Substitutions in a nanobody against a bacterial Tat pathway signal sequence domain protein

The target is a bacterial Tat pathway signal sequence domain protein, possibly a single domain of it: MAQDKPAAESAPKEAIDIELNKLEPGNNGCRAFMVMHNGTARTYSNLQLDLVVFDPKGIIVDQLAVDMAPLSAGKTMVKVFEIAGHDCGNFGRVLLNDVLTCKAGDAAVEHCIDLLVPTSRAPIGFIK

The starting nanobody, numbered sequentially along its chain, is: QVQLVESGGGLVQAGGSLRLSCAASGRTDIIIKMGWFRQAPGKERDIVAAILLDYDVTYYADSVKGRFTISRDNAKNTVYLQMNSLKPEDTAVYYCNAYLPYPSDSGGFDSWGQGTQVTVSS

The predicted pose of the binder on its target:
Amino acid sequence: MAQDKPAAESAPKEAIDIELNKLEPGNNGCRAFMVMHNGTARTYSNLQLDLVVFDPKGIIVDQLAVDMAPLSAGKTMVKVFEIAGHDCGNFGRVLLNDVLTCKAGDAAVEHCIDLLVPTSRAPIGFIK
Amino acid sequence: QVQLVESGGGLVQAGGSLRLSCAASGRTDIIIKMGWFRQAPGKERDIVAAILLDYDVTYYADSVKGRFTISRDNAKNTVYLQMNSLKPEDTAVYYCNAYLPYPSDSGGFDSWGQGTQVTVSS
């Protein structure tokens, strides 16, 4: 009789998926649409991301701080923000450079950058 | 907190030049970028130029490219806008802006100066 090995007994996978879903022209720049999925057991009260934006030749053209919270455990949500002063065609790639603030309730959460999984459906990449 | 004080505005003939200054004080160590916006009567406040402080990267609105130059001094607490070949459509209140990472719920936080008037006569 063959012994079935249980499926991996690891803890539930903890990841925060962040997808650059769309770029479109805005009033004073380029509007970015991010689709977030919080696959962790925590509800974040702050999740402030440091984003660096590159042109198609790989040269830095902008940097922003965007807070993706509040983000409840298990929730999928959309955040929309404007990258001021730029036409969307001037971008080649977005870098998730750092997490500036990460809190669940009042408590700081360490190493949140390791939980974030960037992807893109837009014509440009979104990397860590 | 960051405080911003602009200077250098005034009245100038078309084709002339002005240099705006913006002095920053307070928690200047956390400023991500500084820049200039302008607002003409009946219009919205629009970006003119900006500089990313960590990378020394500049960008400009198309309407001022080639005519305006943003720069900063070695002390990093003052930015300048050199405005050359001025046109009547450049007439506006010019505001210095500093972009900081918090305490905004929507991301970074903008700090603004009080504005300085630039008037370009034809």

All complexes are modeled, and the binding outcomes drawn from them are predictions rather than measurements.

The first variant, Y55R, replaces the binder's CDR2 residue Tyr55, which rests against target Ile60. With this substitution, binding is predicted to weaken sharply relative to the template, the best design so far. No reliable complex emerges. A flexible, charged arginine is probably a poor cover for a hydrophobic isoleucine.

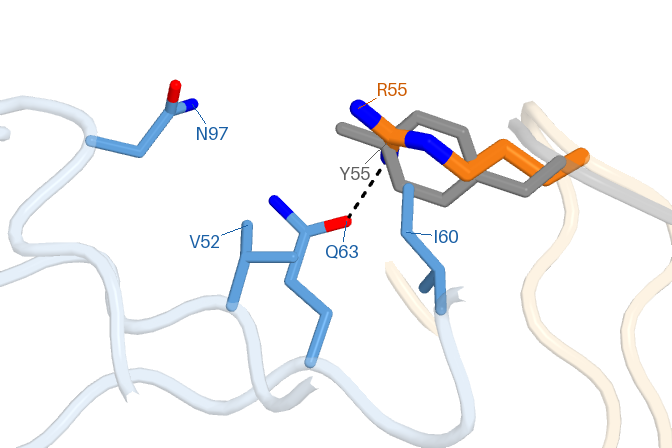
Y55R is shown with target Val52, Ile60, Gln63 and Asn97, with the old side chain gray, the new one orange and target residues blue. Each close-up shows one of several predicted models, with close polar atoms joined by dashes; the discussion ignores those that don't recur across predictions.

Y59K changes another CDR2 tyrosine, which lies against target His86. This variant is predicted to bind far worse than the template. Its placement is uncertain, perhaps because lysine lacks a flat face to set against the histidine.

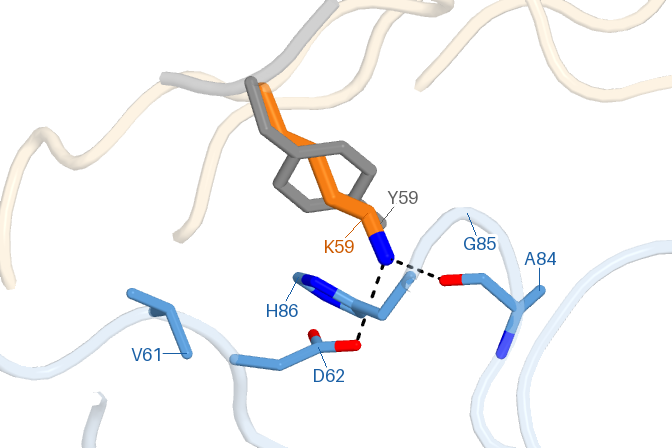
Y59K is shown with target Val61, Asp62, Gly85 and His86.

Y59W puts tryptophan at the same His86 contact. In the model, it makes the binder neither tighter nor looser. Trp59 still meets His86, suggesting that either aromatic ring serves and extra size adds little.

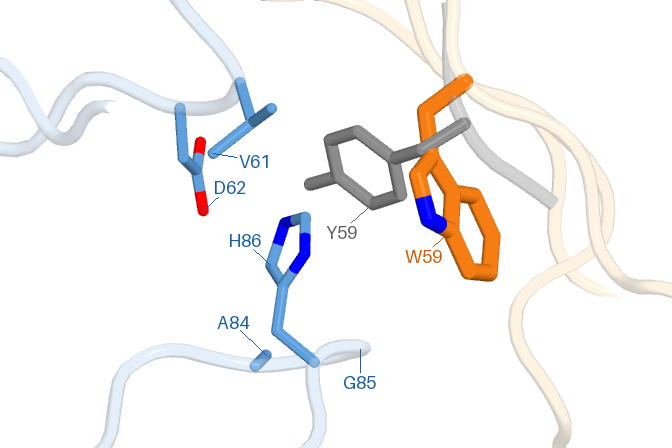
Y59W is shown with target Val61, Asp62, Gly85 and His86.

L52T shortens the binder's CDR2 residue Leu52, which sits against target Asp62 and Gln63. We would expect binding to be much weaker than the template's. The model settles on no dependable arrangement, possibly because threonine is too short and polar to fill the leucine's space.

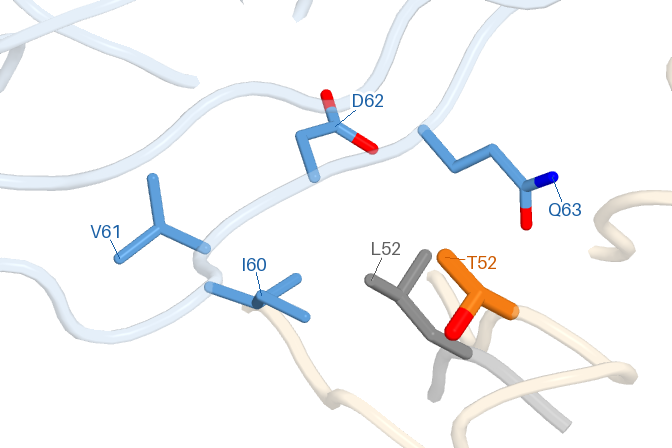
L52T is shown with target Ile60, Val61, Asp62 and Gln63.

The next variant combines Y59E with Y102V and S104K in CDR3. Besides Tyr59's contact with His86, Tyr102 grazes target Gln48 and Thr101, and Ser104 grazes Asp67. When all three are introduced, predicted binding weakens. Glu59 only skims Val61 and His86, Lys104 skims Asn46 and Asp67, and Val102 forms a backbone hydrogen bond to Gln48. The binder's Lys33 and Gly108 lose hydrogen bonds to the backbone of target Gln63 and Ala65, respectively. Losing the ring at 59 may contribute, but no substitution is isolated.

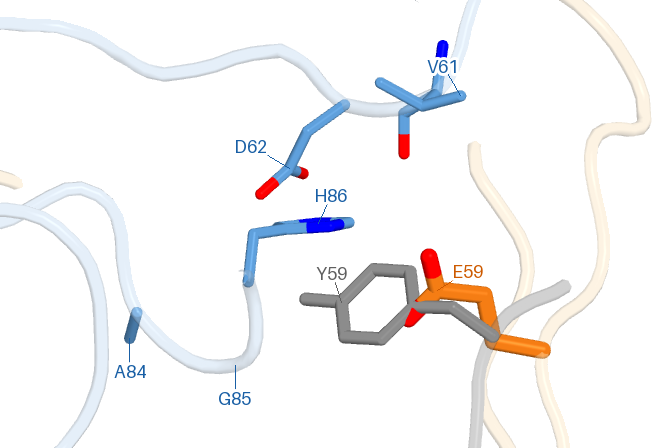
Y59E is shown with target Val61, Asp62, Gly85 and His86.

I32T, Y55H and D105G together alter the binder's CDR1 contact with target Gln63, its CDR2 contact with Ile60 and a faint CDR3 contact with Asp67. The variant is predicted to bind far worse, and it cannot be placed with confidence. Reduced hydrophobic surface at 32 and 55 is a plausible cause.

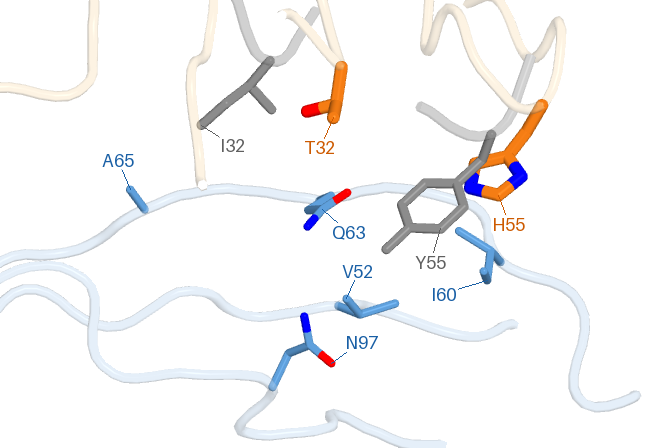
Y55H and I32T are shown with target Val52, Ile60, Gln63 and Ala65.

Y102S, S104K and D105G change CDR3 residues that only brush the target, Tyr102 at Gln48 and Thr101 and the other two at Asp67. The combination is predicted to make a tighter binder, and it becomes the template. The new residues touch lightly too: Ser102 at Gln48, Lys104 at Asn46, and Gly105 at Asn46 and Asp67. The binder's Lys33 loses its hydrogen bond to the Gln63 backbone, and Pro101 its backbone bond to Gln48. These contacts do not explain the gain, although a less negative loop may suit the acidic Asp67.

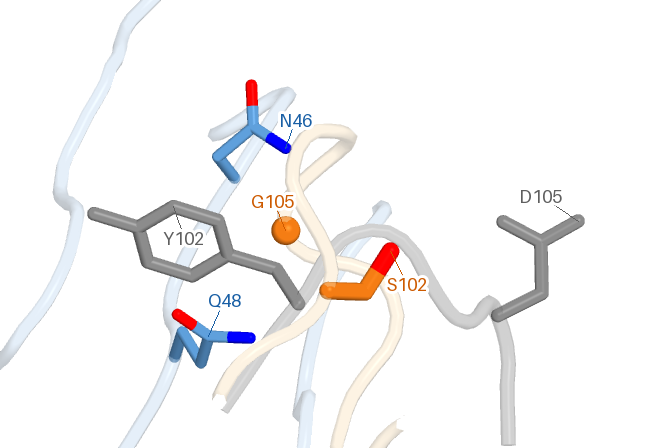
D105G and Y102S are shown with target Asn46 and Gln48, with the old binder superposed on the new pose.

Y99F removes the hydroxyl from the binder's CDR3 residue Tyr99, which lies against target Leu64 and hydrogen-bonds to the Ala65 backbone. We would expect much weaker binding than the template's. Phe99 touches Leu64 and Ala65, and the binder's Ile32 now reaches Ala65, but the hydrogen bond is gone. Nonpolar contact apparently cannot replace this bond to the target strand.

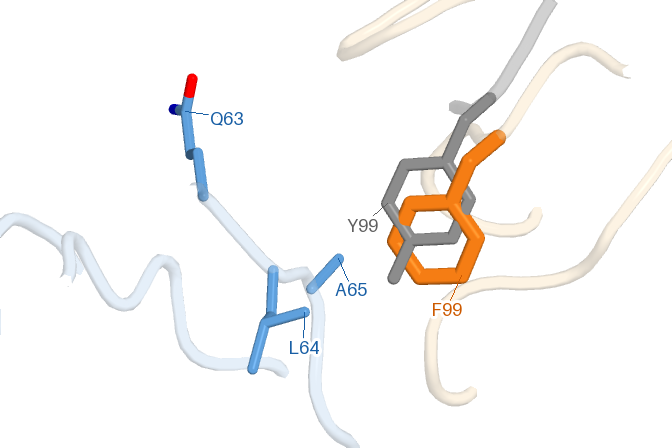
Y99F is shown with target Gln63, Leu64 and Ala65.

I32Y enlarges the CDR1 residue that contacts target Gln63. With this substitution, predicted binding improves, and the variant becomes the template. Tyr32 spreads across Gln63, Leu64 and Ala65 and hydrogen-bonds to Asp50. The binder's Gly105 gains a backbone bond to target Asn46, while Tyr55 loses touch with target Val52. The benefit probably comes from a ring that covers the strand while its hydroxyl reaches a carboxylate.

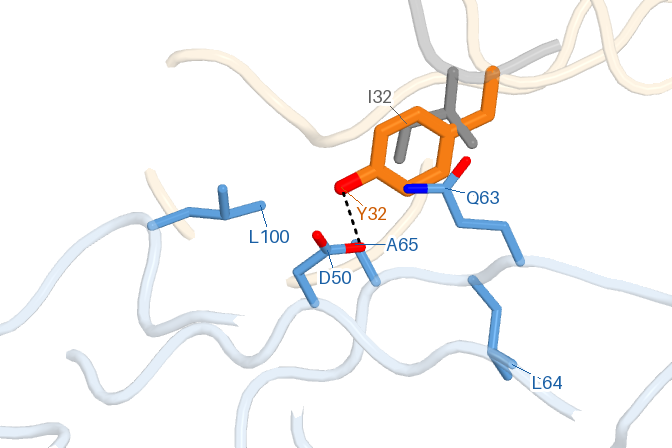
I32Y is shown with target Asp50, Gln63, Leu64, Ala65 and Leu100.

K33G removes the side chain of the binder's CDR1 residue Lys33, which forms a salt bridge with target Asp62. The variant is predicted to bind far worse. Gly33 makes no lasting contact and the nanobody docks differently, suggesting that the charge pair helps fix its orientation.

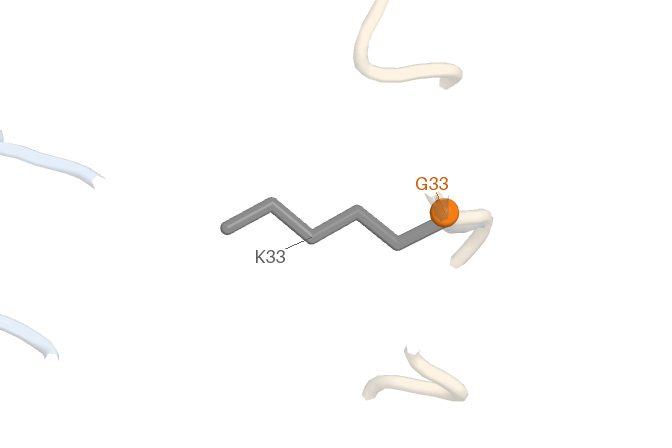
K33G is shown with the old binder superposed on the new pose and no target residue near enough to draw.

L52Y places a ring where the binder's Leu52 meets target Asp62 and Gln63. In the model, it makes a much looser binder. Tyr52 lies against Asp62 and hydrogen-bonds to it and to the Val61 backbone, but the binder's Val57 loses contact with Ile60 and Val61. The bulkier residue may displace CDR2, at a cost the new bonds do not repay.

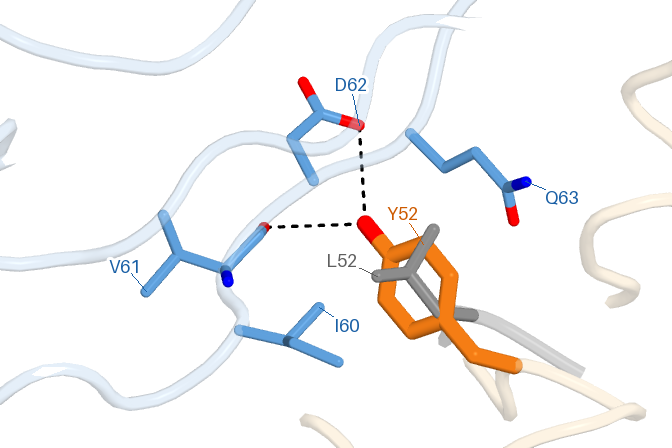
L52Y is shown with target Ile60, Val61, Asp62 and Gln63.

Y32W, L52H and G107V replace the binder's Tyr32, bonded to target Asp50, Leu52, beside Asp62 and Gln63, and CDR3 Gly107, whose backbone bonds to Gln48. We would expect weaker binding than the template's. Trp32 keeps the strand contacts and reaches Leu100, but touches Asp50 without bonding to it. His52 hydrogen-bonds to Gln63, and Val107 rests on Asp67 with no bond to Gln48. Elsewhere, the binder's Lys33, Ile47 and Tyr55 gain contacts, while Gly108 loses its backbone bond to Ala65. The lost hydrogen bonds may outweigh the additions.

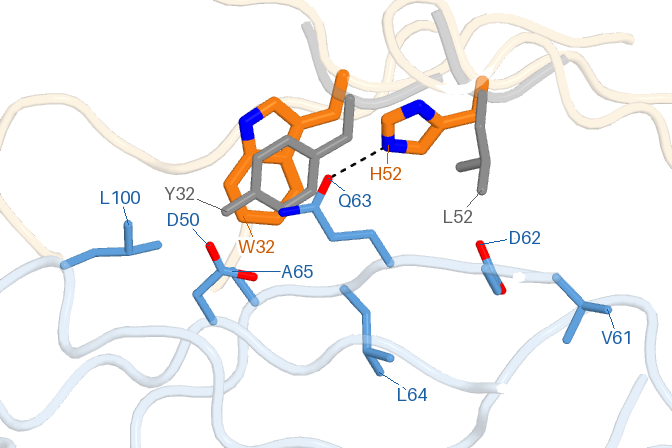
Y32W and L52H are shown with target Asp50, Asp62, Gln63, Ala65 and Leu100.

Y32D, S106R and G108S alter the binder's Tyr32 contact with Asp50 and the strand, Ser106's light contact with Asn46, Gln48 and Asp67, and Gly108's backbone pairing with Ala65. When they are introduced, binding is predicted to weaken sharply, and no credible complex forms. Asp32 could repel target Asp50, though the other substitutions may also contribute.

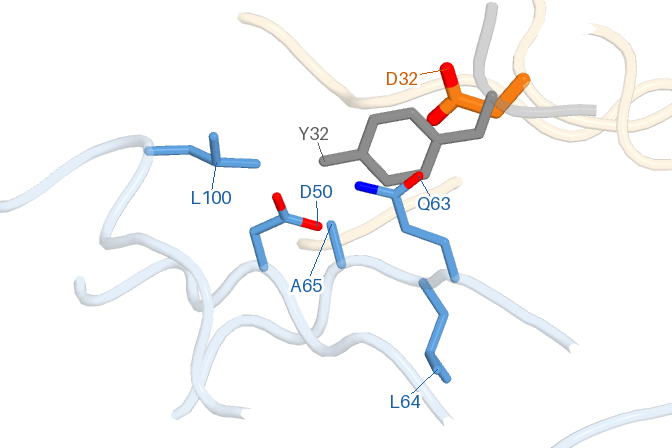
Y32D is shown with target Asp50, Gln63, Leu64 and Ala65.

Y32I, L52Q and G107V restore the original isoleucine at the Asp50 contact and change the binder residues facing Asp62 and Gln48. This variant is predicted to bind far worse, with an unresolved position on the target. Reversing the favorable I32Y probably accounts for part of the loss, but the shares cannot be separated.

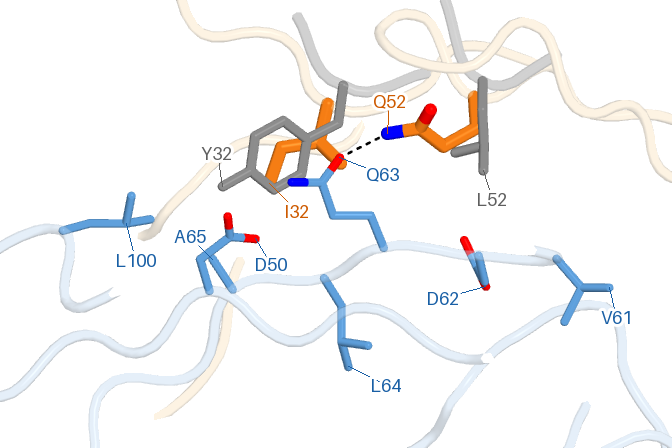
Y32I and L52Q are shown with target Asp50, Asp62, Gln63 and Ala65.

P101T replaces the binder's CDR3 residue Pro101, which in this template rests on target Leu100. It is predicted to make a looser binder. Thr101 only grazes Gln48, Ala65 and Leu100. A backbone bond to Asn46 passes from the binder's Gly105 to Lys104, and Ser106 gains one to Gln48. Proline probably supplies both a nonpolar contact and a restraint on loop shape.

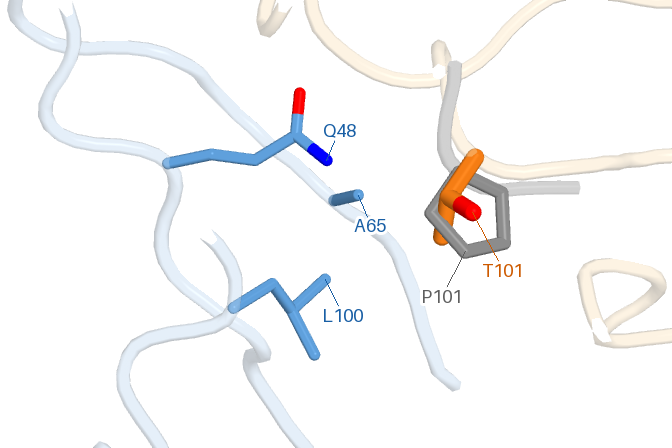
P101T is shown with target Gln48, Ala65 and Leu100.

Y99M puts a flexible side chain where the binder's Tyr99 meets target Leu64 and the Ala65 backbone. We would expect much weaker binding than the template's. Met99 holds no stable contact. The binder's Tyr32 trades its bond to Asp50 for one to the Ala65 backbone, Gly107 loses its bond to Gln48, and Tyr55 reaches Gln63. Like Y99F, this points to the tyrosine hydroxyl as an anchor.

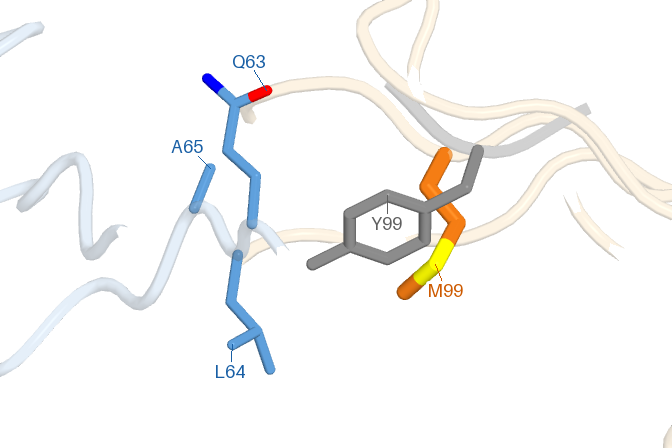
Y99M is shown with target Gln63, Leu64 and Ala65.

K33F substitutes a ring for the binder lysine paired with target Asp62. With this substitution, predicted binding weakens greatly. The nanobody adopts another pose, with its Phe33 against the target's Lys22 and Phe33. Since both glycine and phenylalanine shift the pose, the missing charge is the likelier cause than side-chain size.

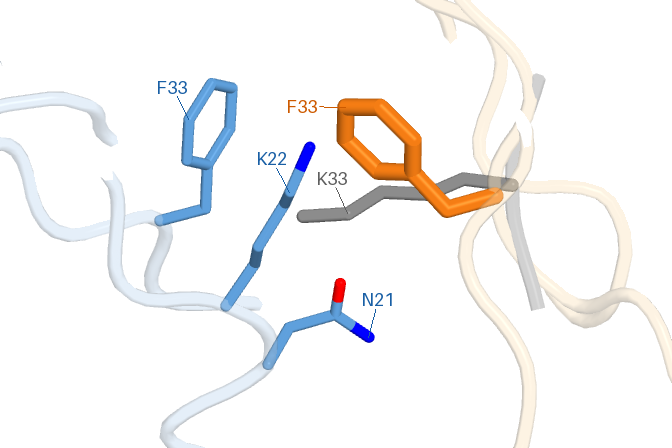
K33F is shown with target Asn21, Lys22 and Phe33, with the old binder superposed on the new pose.

G107D adds a carboxylate to the binder's Gly107, whose backbone bonds to target Gln48. The variant is predicted to bind better and becomes the template. Asp107 forms a salt bridge with Lys79 and a hydrogen bond to the Asp67 backbone. The binder's Ser106 takes over the backbone bond to Gln48, while Val57 loses contact with Val61. The gain probably reflects polar pairings that neither glycine nor valine can offer.

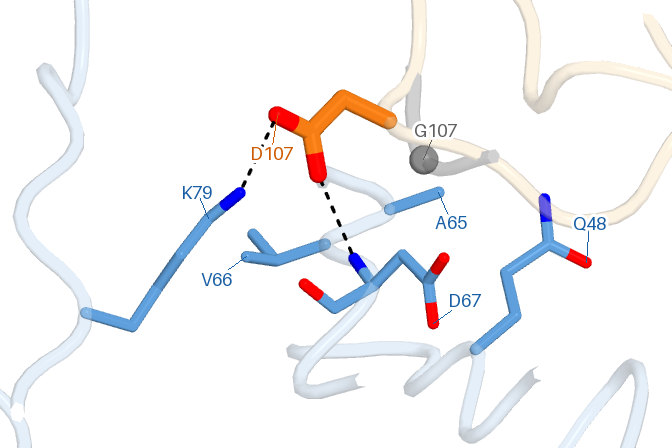
G107D is shown with target Gln48, Ala65, Val66, Asp67 and Lys79.

This last template is the best design overall, carrying I32Y, Y102S, S104K, D105G and G107D. It has a confidently modeled interface and is predicted to bind far better than the starting nanobody.

Its sequence is: QVQLVESGGGLVQAGGSLRLSCAASGRTDIIYKMGWFRQAPGKERDIVAAILLDYDVTYYADSVKGRFTISRDNAKNTVYLQMNSLKPEDTAVYYCNAYLPSPKGSDGFDSWGQGTQVTVSS

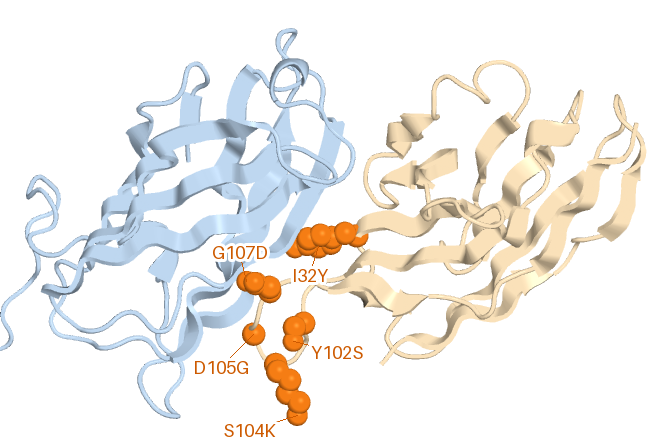
The final complex is shown with the target pale blue, the binder pale orange and side chains that differ from the start as orange spheres.

The predictions favor a binder that grips the target strand from Asp62 to Asp67 with both rings and well-placed polar groups. They favor tyrosine at binder position 32 for Asp50, lysine at 33 for Asp62, tyrosine at 99 for the Ala65 backbone and aspartate at 107 for Lys79. Nonpolar support comes from the binder's Leu52 beside Asp62, Tyr55 and Val57 over Ile60, and Pro101 on Leu100, while position 59 appears to prefer an aromatic ring. Small CDR3 residues at 102, 105, 106 and 108 present backbone groups to target Asn46, Gln48 and Ala65. The models argue against removing the charge at 33 or the hydroxyl at 99, placing charges at 55 or 59, swapping Leu52 for a smaller polar or bulkier residue, and replacing Pro101 with threonine.